# An antibody Fv against a Sulfolobaceae DUF3211 protein

The target is a DUF3211 domain-containing protein from Sulfolobaceae, possibly a single domain of it. Its site is mostly helical and mixes hydrophobic side chains with charged ones.

Target sequence: MMVEEELLKPGEAQLKEMQPYIFDLIDQLNSILVQNEDLLTQNGLARRISVTLSIMTLHRYNPDIFMKEVWDDVLQILEELKKIPQVANQLNDLLADIEKLNELKKQSGI

Starting Fv: VH: EVQLVQSGAEVKKPGESLKISCKGSGYTFSEYTIGWVRQMPGKGLEWMGDIYLRYNVTYYSEKFKVQVTISADKSISTAYLQWSSLKASDTAMYYCARPGDPDGSPFAYWGQGTLVTVSS VL: DIVMTQTPLSLSVTPGQPASISCRSSQSPPNFFGYISRHWYLQKPGQSPQLLIYEISNRYEGVPDRFSGSGSGTDFTLKISRVEAEDVGVYYCMQAIALLSTFGQGTKVEIK

Predicted structure:
Amino acid sequence: MMVEEELLKPGEAQLKEMQPYIFDLIDQLNSILVQNEDLLTQNGLARRISVTLSIMTLHRYNPDIFMKEVWDDVLQILEELKKIPQVANQLNDLLADIEKLNELKKQSGI
Amino acid sequence: EVQLVQSGAEVKKPGESLKISCKGSGYTFSEYTIGWVRQMPGKGLEWMGDIYLRYNVTYYSEKFKVQVTISADKSISTAYLQWSSLKASDTAMYYCARPGDPDGSPFAYWGQGTLVTVSS
Amino acid sequence: DIVMTQTPLSLSVTPGQPASISCRSSQSPPNFFGYISRHWYLQKPGQSPQLLIYEISNRYEGVPDRFSGSGSGTDFTLKISRVEAEDVGVYYCMQAIALLSTFGQGTKVEIK
Repeated sequence: MMVEEELLKPGEAQLKEMQPYIFDLIDQLNSILVQNEDLLTQNGLARRISVTLSIMTLHRYNPDIFMKEVWDDVLQILEELKKIPQVANQLNDLLADIEKLNELKKQSGI
Repeated sequence: EVQLVQSGAEVKKPGESLKISCKGSGYTFSEYTIGWVRQMPGKGLEWMGDIYLRYNVTYYSEKFKVQVTISADKSISTAYLQWSSLKASDTAMYYCARPGDPDGSPFAYWGQGTLVTVSS
Repeated sequence: DIVMTQTPLSLSVTPGQPASISCRSSQSPPNFFGYISRHWYLQKPGQSPQLLIYEISNRYEGVPDRFSGSGSGTDFTLKISRVEAEDVGVYYCMQAIALLSTFGQGTKVEIK
């Protein structure tokens, strides 16, 4: 019981600290999708973002899996959103979450 | 050229197990979803489930969740649909399908279908 | 669960005449969970299904411009401005929300 937790603790404090930022990231990205649906459909991103949001939600309680399996796609979506002027000015809260999660990822060693 | 080639027709008896296959070629297999669709004789299309190979996630329709297993072997670019114990009501055509790109149309490329007949 | 209802279930059309097929979802999907994608497929006799229209109104490669799609909310429609003999088969609407995909019952289109 308690031994399992100690054996699996490399960077565990940083992983647990990620959870509220992961939850907020999901909310922020979904808000961007909903607010810009027509434009994102025209840019070929709407479905991609929706599928990625669904996968993020499946892993929202498992930060190590989230940061290893999903994170690269989140970063790619961010880069595509930055290219769309009408959306780029809506990204401040999303970028703050991404910056914090990147910092925690580095500290955790994953 | 993107192709999905399915295994050949099967004639089985109730209670037997079965594993049918869908081999993808002409693209990076592990980057795309494979979905499975059932069509009973004279009936419409029914989505059974998807395997998201990029994310290692399999997601089933509630109707099929406990009746079939969807899996894949990435080393041979092949997805599978399997039953542990077939029923006569499993008699149908089974298609695999792949999206046009990861973010576009969900079932743009289709396999040729595998006819499964389950009868006494 | 989501049910996709197509109307009509069968059409007999004189060549050159228009056809219209409607699809309705039983639920309004929640906005906060994800984007709803809506598509149309044709299954010609003896063939695998083929994609016609994706994301409501976009024609897939090689699909003639006599096919058009429209819709909003829980309803979306496929129109064929002038039906040709090669258009016979069963038309399916499909909705994908999050990881869930749902086909309509199909509309059989025949030439009279």

Numbering is sequential along each chain. All structures and binding effects here are model predictions, not experimental findings. Each variant is compared with its parent, the best design so far.

## The CDR-H3 and CDR-L1 contacts

The first variant is heavy-chain D103F + light-chain N31D. Asp103 lies against target Arg48 and forms a salt bridge with it, while Asn31 has no steady contact. What the pair does is reduce predicted binding. No reliable pose emerges; the lost salt bridge or the new light-chain charge could be responsible.

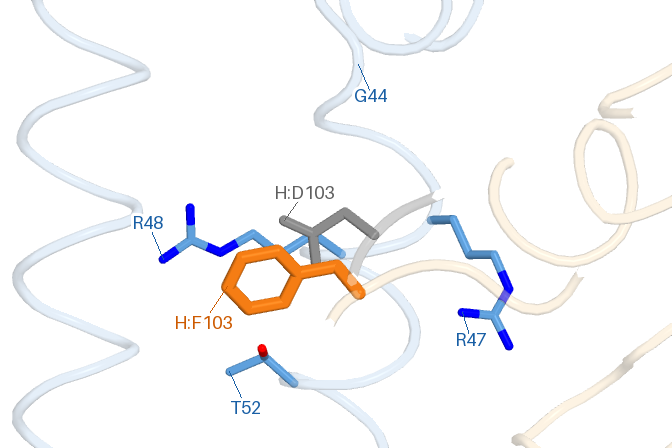
Heavy-chain D103F on the parent's pose near target Arg47 and Arg48, with the old side chain gray, the new one orange and target residues blue. Only one of the repeated predictions is pictured each time, with dashes for its possible hydrogen bonds; a bond that most other predictions lack is treated as absent in the text.

Heavy-chain N56D + light-chain Y35F edits two hydrogen-bonding residues. Asn56 bonds to target Glu69; Tyr35 bonds to target Thr41 and nestles among Leu33, Glu37, Ala46, Arg47 and Ser50. For predicted binding, the pair is very harmful. The pose is uncertain, but phenylalanine lacks the bonding hydroxyl, and aspartate may repel target Glu69.

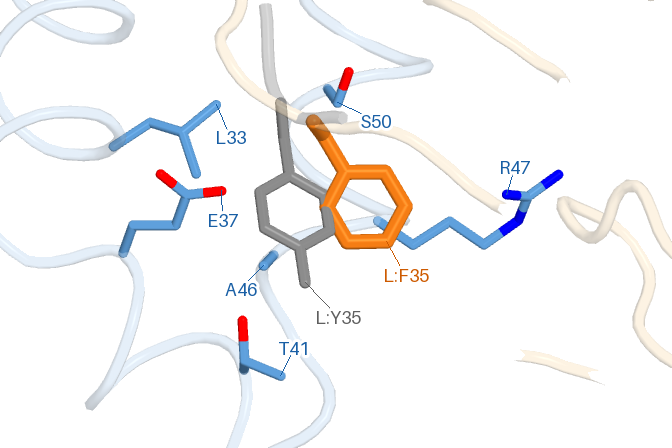
Light-chain Y35F among target Leu33, Glu37 and Thr41.

Light-chain F32L + Y35T replaces the same tyrosine along with Phe32, which makes a backbone hydrogen bond with target Asn30. The computed call is strongly unfavorable. The complex cannot be placed with confidence, and threonine is probably too short to cover the ring's patch.

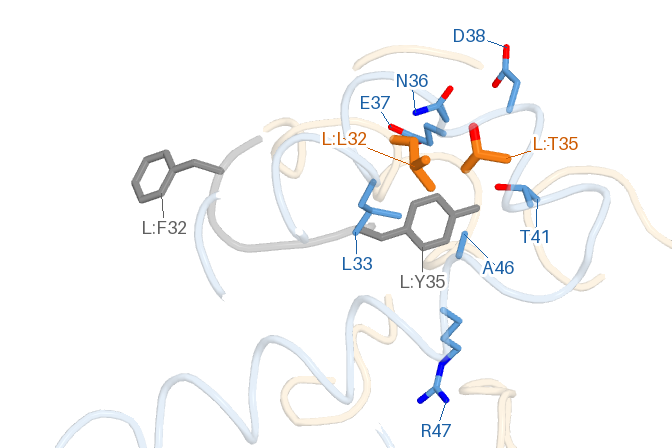
Light-chain F32L + Y35T on the parent's pose, near target Leu33, Glu37 and Thr41.

## CDR-H2 and the neighboring loops

Heavy-chain Y55Q comes with light-chain F33K + S37Q + A98I. Tyr55 rests on target Ile55 and Asp73 and hydrogen-bonds to the latter. The others only graze the target: Phe33 at Asn30 and Ser54, Ser37 at Arg47, and Ala98 at Ser50 and Ser54. Swapping these in leaves a much weaker predicted binder. With no dependable pose, lost aromatic packing and crowding are both plausible.

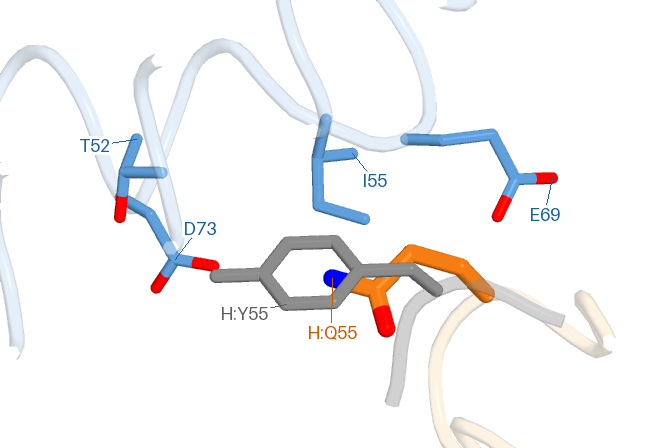
Heavy-chain Y55Q on the parent's pose, near target Ile55 and Asp73.

In heavy-chain V57L + P106Y, the old valine sits against target Ile55 and the proline brushes target Arg47. These edits basically leave predicted binding as it was, and the parent stays. The pose shifts, and Leu57 meets target Glu69 while Tyr106 still only brushes Arg47. Heavy-chain Tyr59 gains packing with target Leu58 and a hydrogen bond to His59, and heavy-chain Asp101 forms a salt bridge with target Arg47. Light-chain Tyr35 loses its packing with target Glu37, Ala46 and Arg47, so gains and losses may cancel.

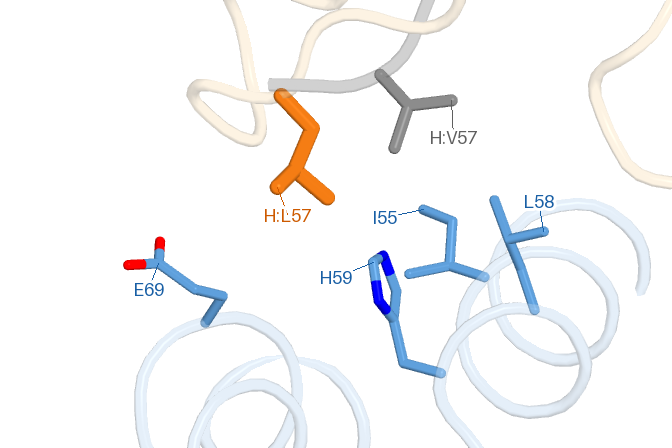
Heavy-chain V57L with target Ile55, Leu58, His59 and Glu69.

Heavy-chain G104A + light-chain Y35G changes a glycine that skims target Arg47 and the tyrosine bonded to target Thr41. For modelled binding, this is very harmful. No clear pose results, and removing the whole tyrosine side chain probably leaves its patch uncovered.

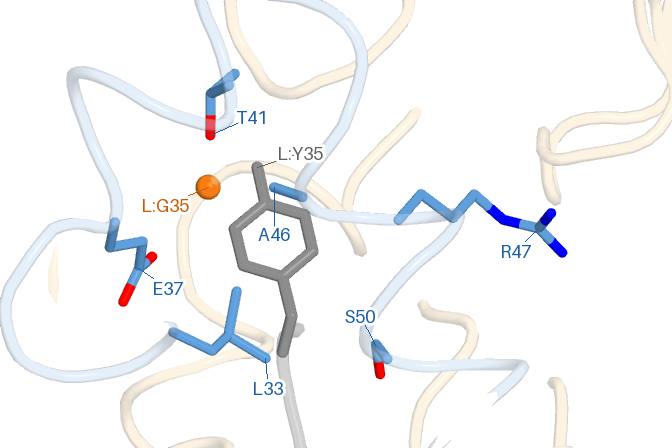
Light-chain Y35G on the parent's pose, near target Leu33, Thr41 and Ala46.

Heavy-chain R54I + D103I replaces two charged residues. Arg54 pairs with target Asp73 but lies near the like charge of target Arg48, the partner of heavy-chain Asp103. The predicted call is strongly unfavorable. The geometry is unresolved; losing both salt bridges may outweigh any relief from repulsion.

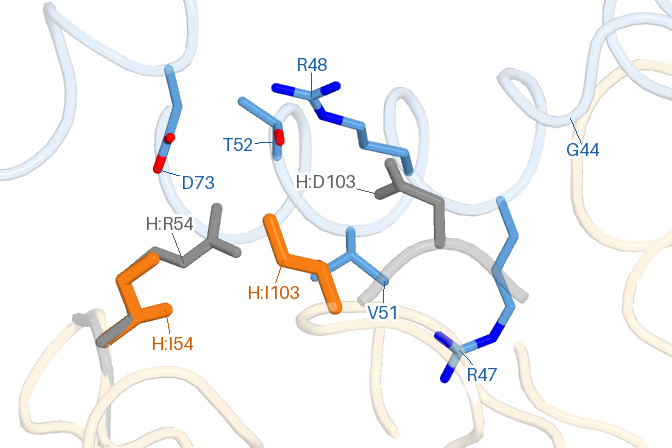
Heavy-chain R54I + D103I on the parent's pose, near target Arg48 and Asp73.

Heavy-chain R54L + Y55H + G104K joins light-chain N31D. Arg54 and Tyr55 both hold target Asp73, Gly104 skims target Arg47, and Asn31 has no stable partner. The swap leaves a weaker predicted binder. No pose is trustworthy, though the hold on Asp73 likely suffers and lysine may repel Arg47.

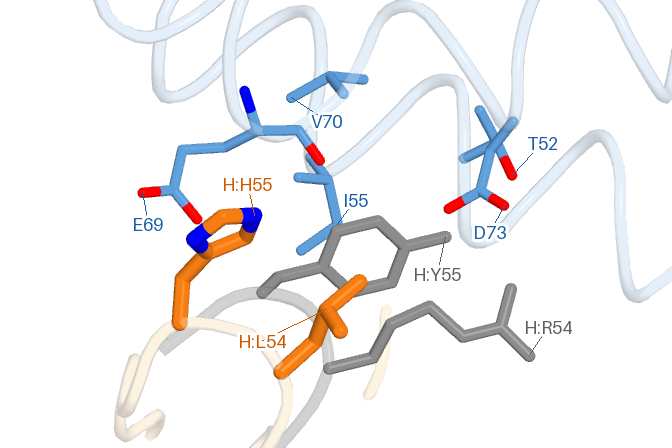
Heavy-chain R54L + Y55H on the parent's pose, near target Ile55, Glu69 and Asp73.

Heavy-chain N56Y + light-chain N31M replaces two asparagines, the first bonded to target Glu69 and the second without lasting contact. What this does is sharply reduce predicted binding. The lost hydrogen bond or added bulk may matter, but there is no firm pose to explain the drop.

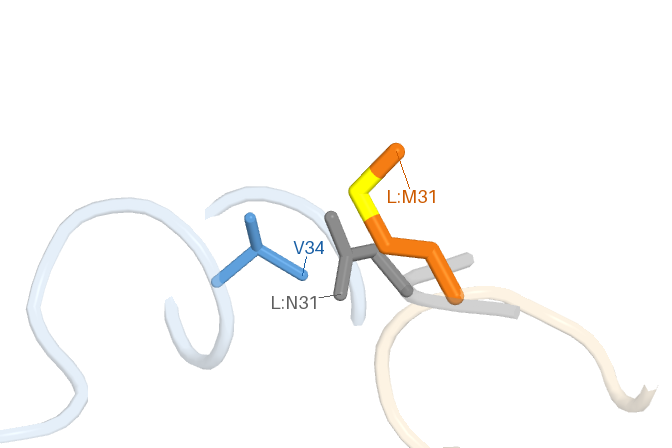
Light-chain N31M near target Val34.

## The light-chain loops and the Val51 patch

Light-chain G34M + A98T enlarges Gly34, which has no steady contact, and Ala98, which grazes target Ser50 and Ser54. For computed binding, the pair is very harmful. The placement is uncertain; these positions may have little room for larger side chains.

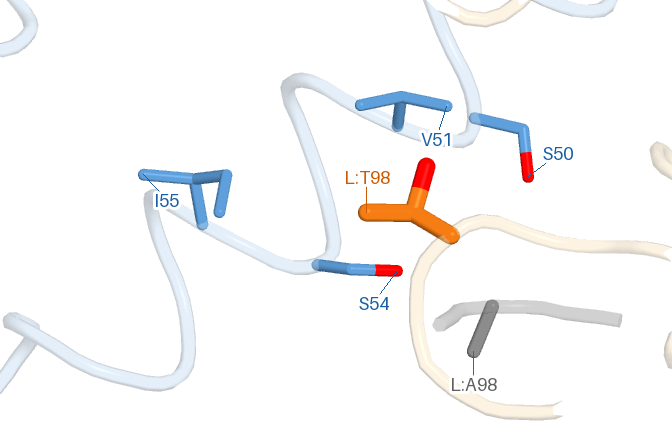
Light-chain A98T on the parent's pose, near target Ser50 and Ser54.

Light-chain G34L + Y35L changes that glycine and the tyrosine lying across target Leu33, Glu37 and Ala46. The modelled call is strongly unfavorable. No convincing pose appears. Leucine offers neither ring nor hydroxyl, and the loop may also need glycine's backbone freedom.

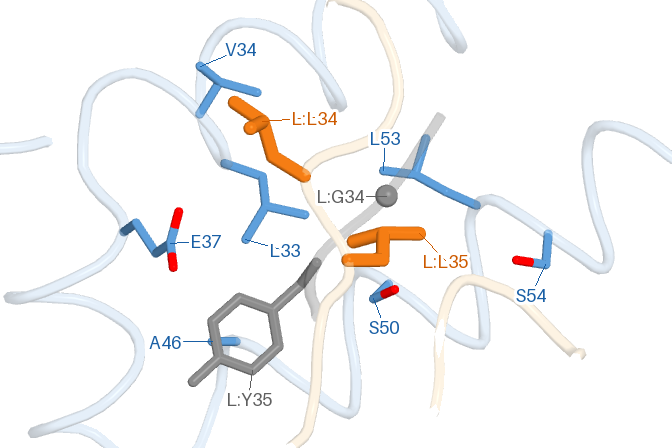
Light-chain G34L + Y35L on the parent's pose, near target Leu33, Glu37 and Ser50.

Heavy-chain Y52M + light-chain A98G replaces a ring resting on target Val51 and a methyl beside target Ser50 and Ser54. Swapping these in leaves a stronger predicted binder, which becomes the parent. Gly98 makes a backbone hydrogen bond with target Arg47, while Met52 lightly touches target Val51 and Ile55. Heavy-chain Tyr55 loses its hydrogen bond to target Asp73. Removing the methyl may let the backbone approach, though neither edit is tested alone.

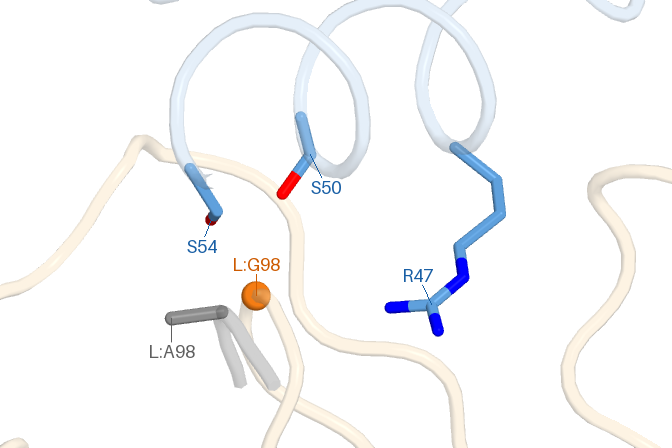
Light-chain A98G with target Arg47, Ser50 and Ser54.

## The heavy-chain loops around target Arg48 and Asp73

Heavy-chain Y55T + D103K replaces Tyr55, now against target Val51, Ile55 and Asp73, and Asp103, against target Arg48. What the pair does is greatly reduce expected binding. Without a settled pose, the likely causes are lost ring packing and a positive charge beside Arg48.

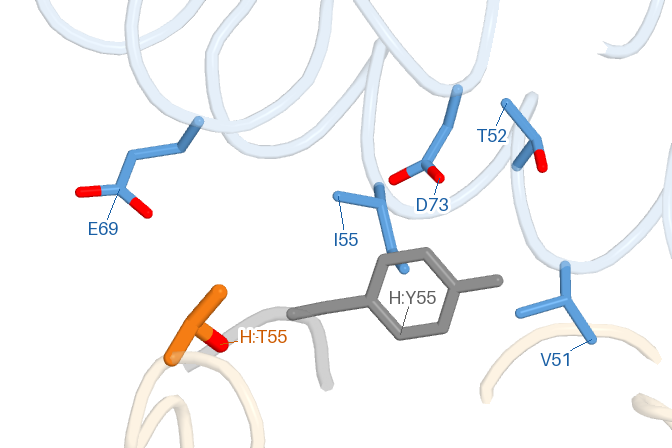
Heavy-chain Y55T on the parent's pose, near target Val51, Ile55 and Asp73.

Heavy-chain D103F + light-chain F32E changes the aspartate on target Arg48 and a phenylalanine with no steady contact in this parent. For predicted binding, the pair is beneficial, and both edits carry forward. Phe103 lies against target Arg48 and Val51 and makes a backbone hydrogen bond with Arg47; Glu32 grazes target Ser54.

In the heavy chain, Arg54 now meets target Glu69 and escapes the charge of Arg48. Tyr55 regains its bond to target Asp73 and adds a backbone hydrogen bond with His59, while Asn56 loses its bond to target Glu69. The new ring plausibly suits the valine and the arginine's hydrocarbon stem. D103F also appears in the lower-ranked first variant, so the accompanying edit or the parent seems to matter.

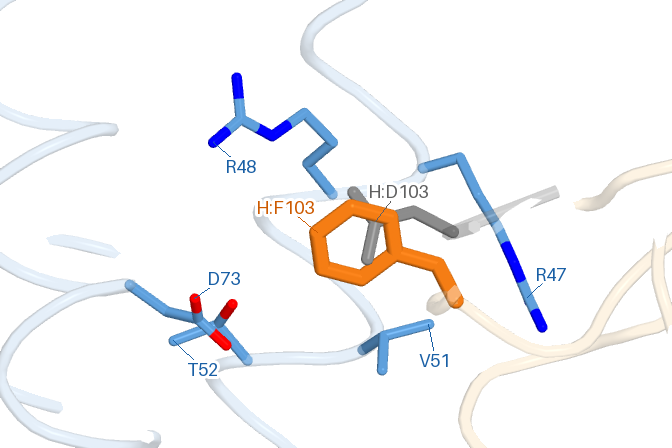
Heavy-chain D103F with target Arg47, Arg48 and Val51.

In heavy-chain Y55K + G104Y, the old tyrosine contacts target Ile55, His59 and Asp73, and the glycine makes a backbone hydrogen bond with target Arg47. The computed call is strongly unfavorable. Lys55 forms a salt bridge with target Asp73 and bonds to the backbone of Glu69. Tyr104 keeps the Arg47 bond and reaches target Val51, and light-chain Tyr35 gains target Leu33. However, heavy-chain Met52 and Val57 come off target Ile55, and heavy-chain Arg54 off Glu69. The new contacts apparently cannot repay the lost packing.

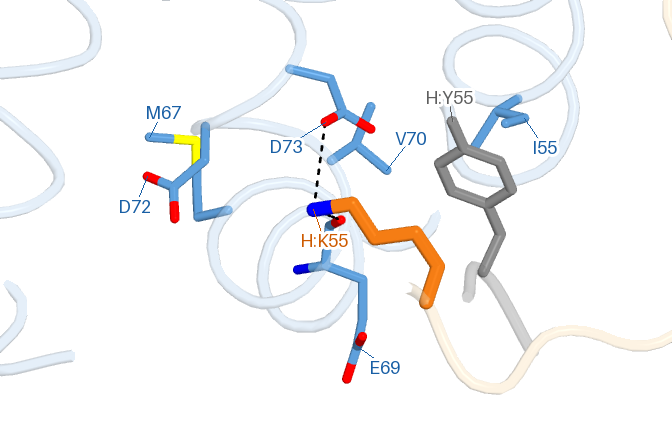
Heavy-chain Y55K with target Ile55, Glu69 and Asp73.

Heavy-chain F103L + light-chain G34E replaces the ring on target Arg48 and Val51 and a glycine now brushing target Leu33 and Glu37. The swap leaves a far weaker predicted binder. Its pose is undetermined; leucine may cover less surface, and glutamate may strain the loop or repel Glu37.

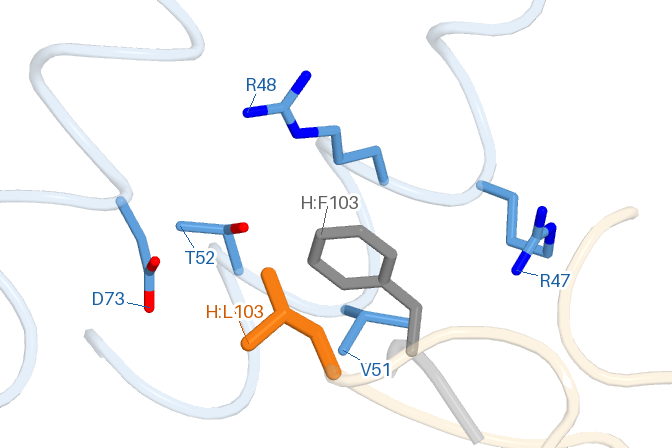
Heavy-chain F103L with target Arg48, Val51 and Asp73.

Heavy-chain M52W + S105G + P106E comes with light-chain F33P. Met52 rests on target Ile55, Ser105 skims target Arg47, and Pro106 has no steady contact. Phe33 lies against target Ile26, Asn30, Leu53, Ser54 and Thr57. What these edits do is boost predicted binding, and all are kept. Trp52 settles on target Val51, Gly105 still skims Arg47, and Glu106 and Pro33 have no stable partners. Heavy-chain Tyr55 loses its backbone bond with target His59. Tryptophan packing or altered loop shapes may help, but the contacts alone do not explain the gain.

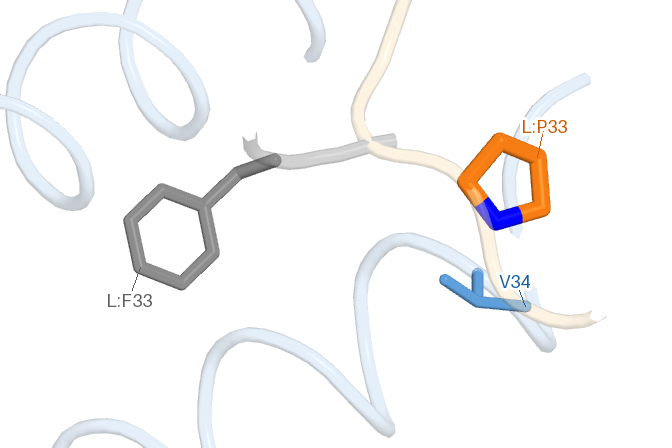
Light-chain F33P near target Val34, with the old binder laid onto the new pose.

## The whole interface

This variant is the overall best, with far better predicted binding than the start and a confidently modelled interface. It carries heavy-chain Y52W + D103F + S105G + P106E and light-chain F32E + F33P + A98G.

Final Fv: VH: EVQLVQSGAEVKKPGESLKISCKGSGYTFSEYTIGWVRQMPGKGLEWMGDIWLRYNVTYYSEKFKVQVTISADKSISTAYLQWSSLKASDTAMYYCARPGDPFGGEFAYWGQGTLVTVSS VL: DIVMTQTPLSLSVTPGQPASISCRSSQSPPNEPGYISRHWYLQKPGQSPQLLIYEISNRYEGVPDRFSGSGSGTDFTLKISRVEAEDVGVYYCMQAIGLLSTFGQGTKVEIK

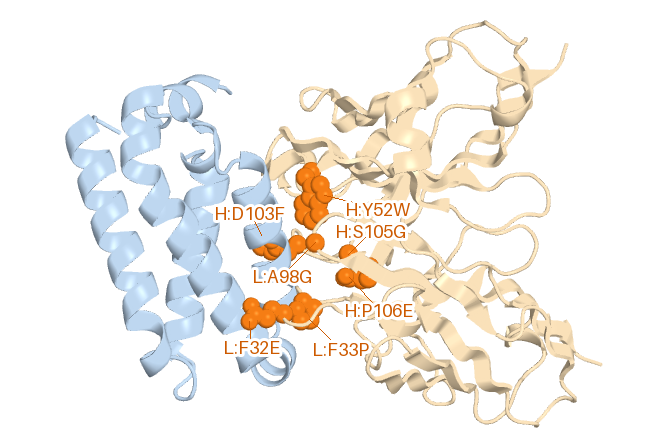
The final complex, with the target pale blue, the binder pale orange and side chains that differ from the start as orange spheres.

The predictions favor aromatic packing on the helices, supported by polar bonds. Light-chain Tyr35 covers target Leu33, Glu37, Thr41, Ala46 and Arg47. Heavy-chain Tyr55 covers target Ile55, Glu69, Val70 and Asp73, hydrogen-bonding to the last. Heavy-chain Trp52 and Phe103 share target Val51, with Phe103 also reaching Arg48 and Asp73.

Around these rings, the favored design keeps aliphatic side chains, heavy-chain Val57 and light-chain Leu99, on target Ile55, and a positive one, heavy-chain Arg54, paired with target Asp73. Target Arg47 takes backbone hydrogen bonds from heavy-chain Phe103 and the small light-chain Gly98.

Because the edits come in groups, lessons about single positions remain inferences. The predictions argue against replacing light-chain Tyr35 or heavy-chain Tyr55, removing the charge of heavy-chain Arg54, enlarging light-chain positions 34 and 98 or heavy-chain Gly104, and trading the packing around target Ile55 for an extra salt bridge.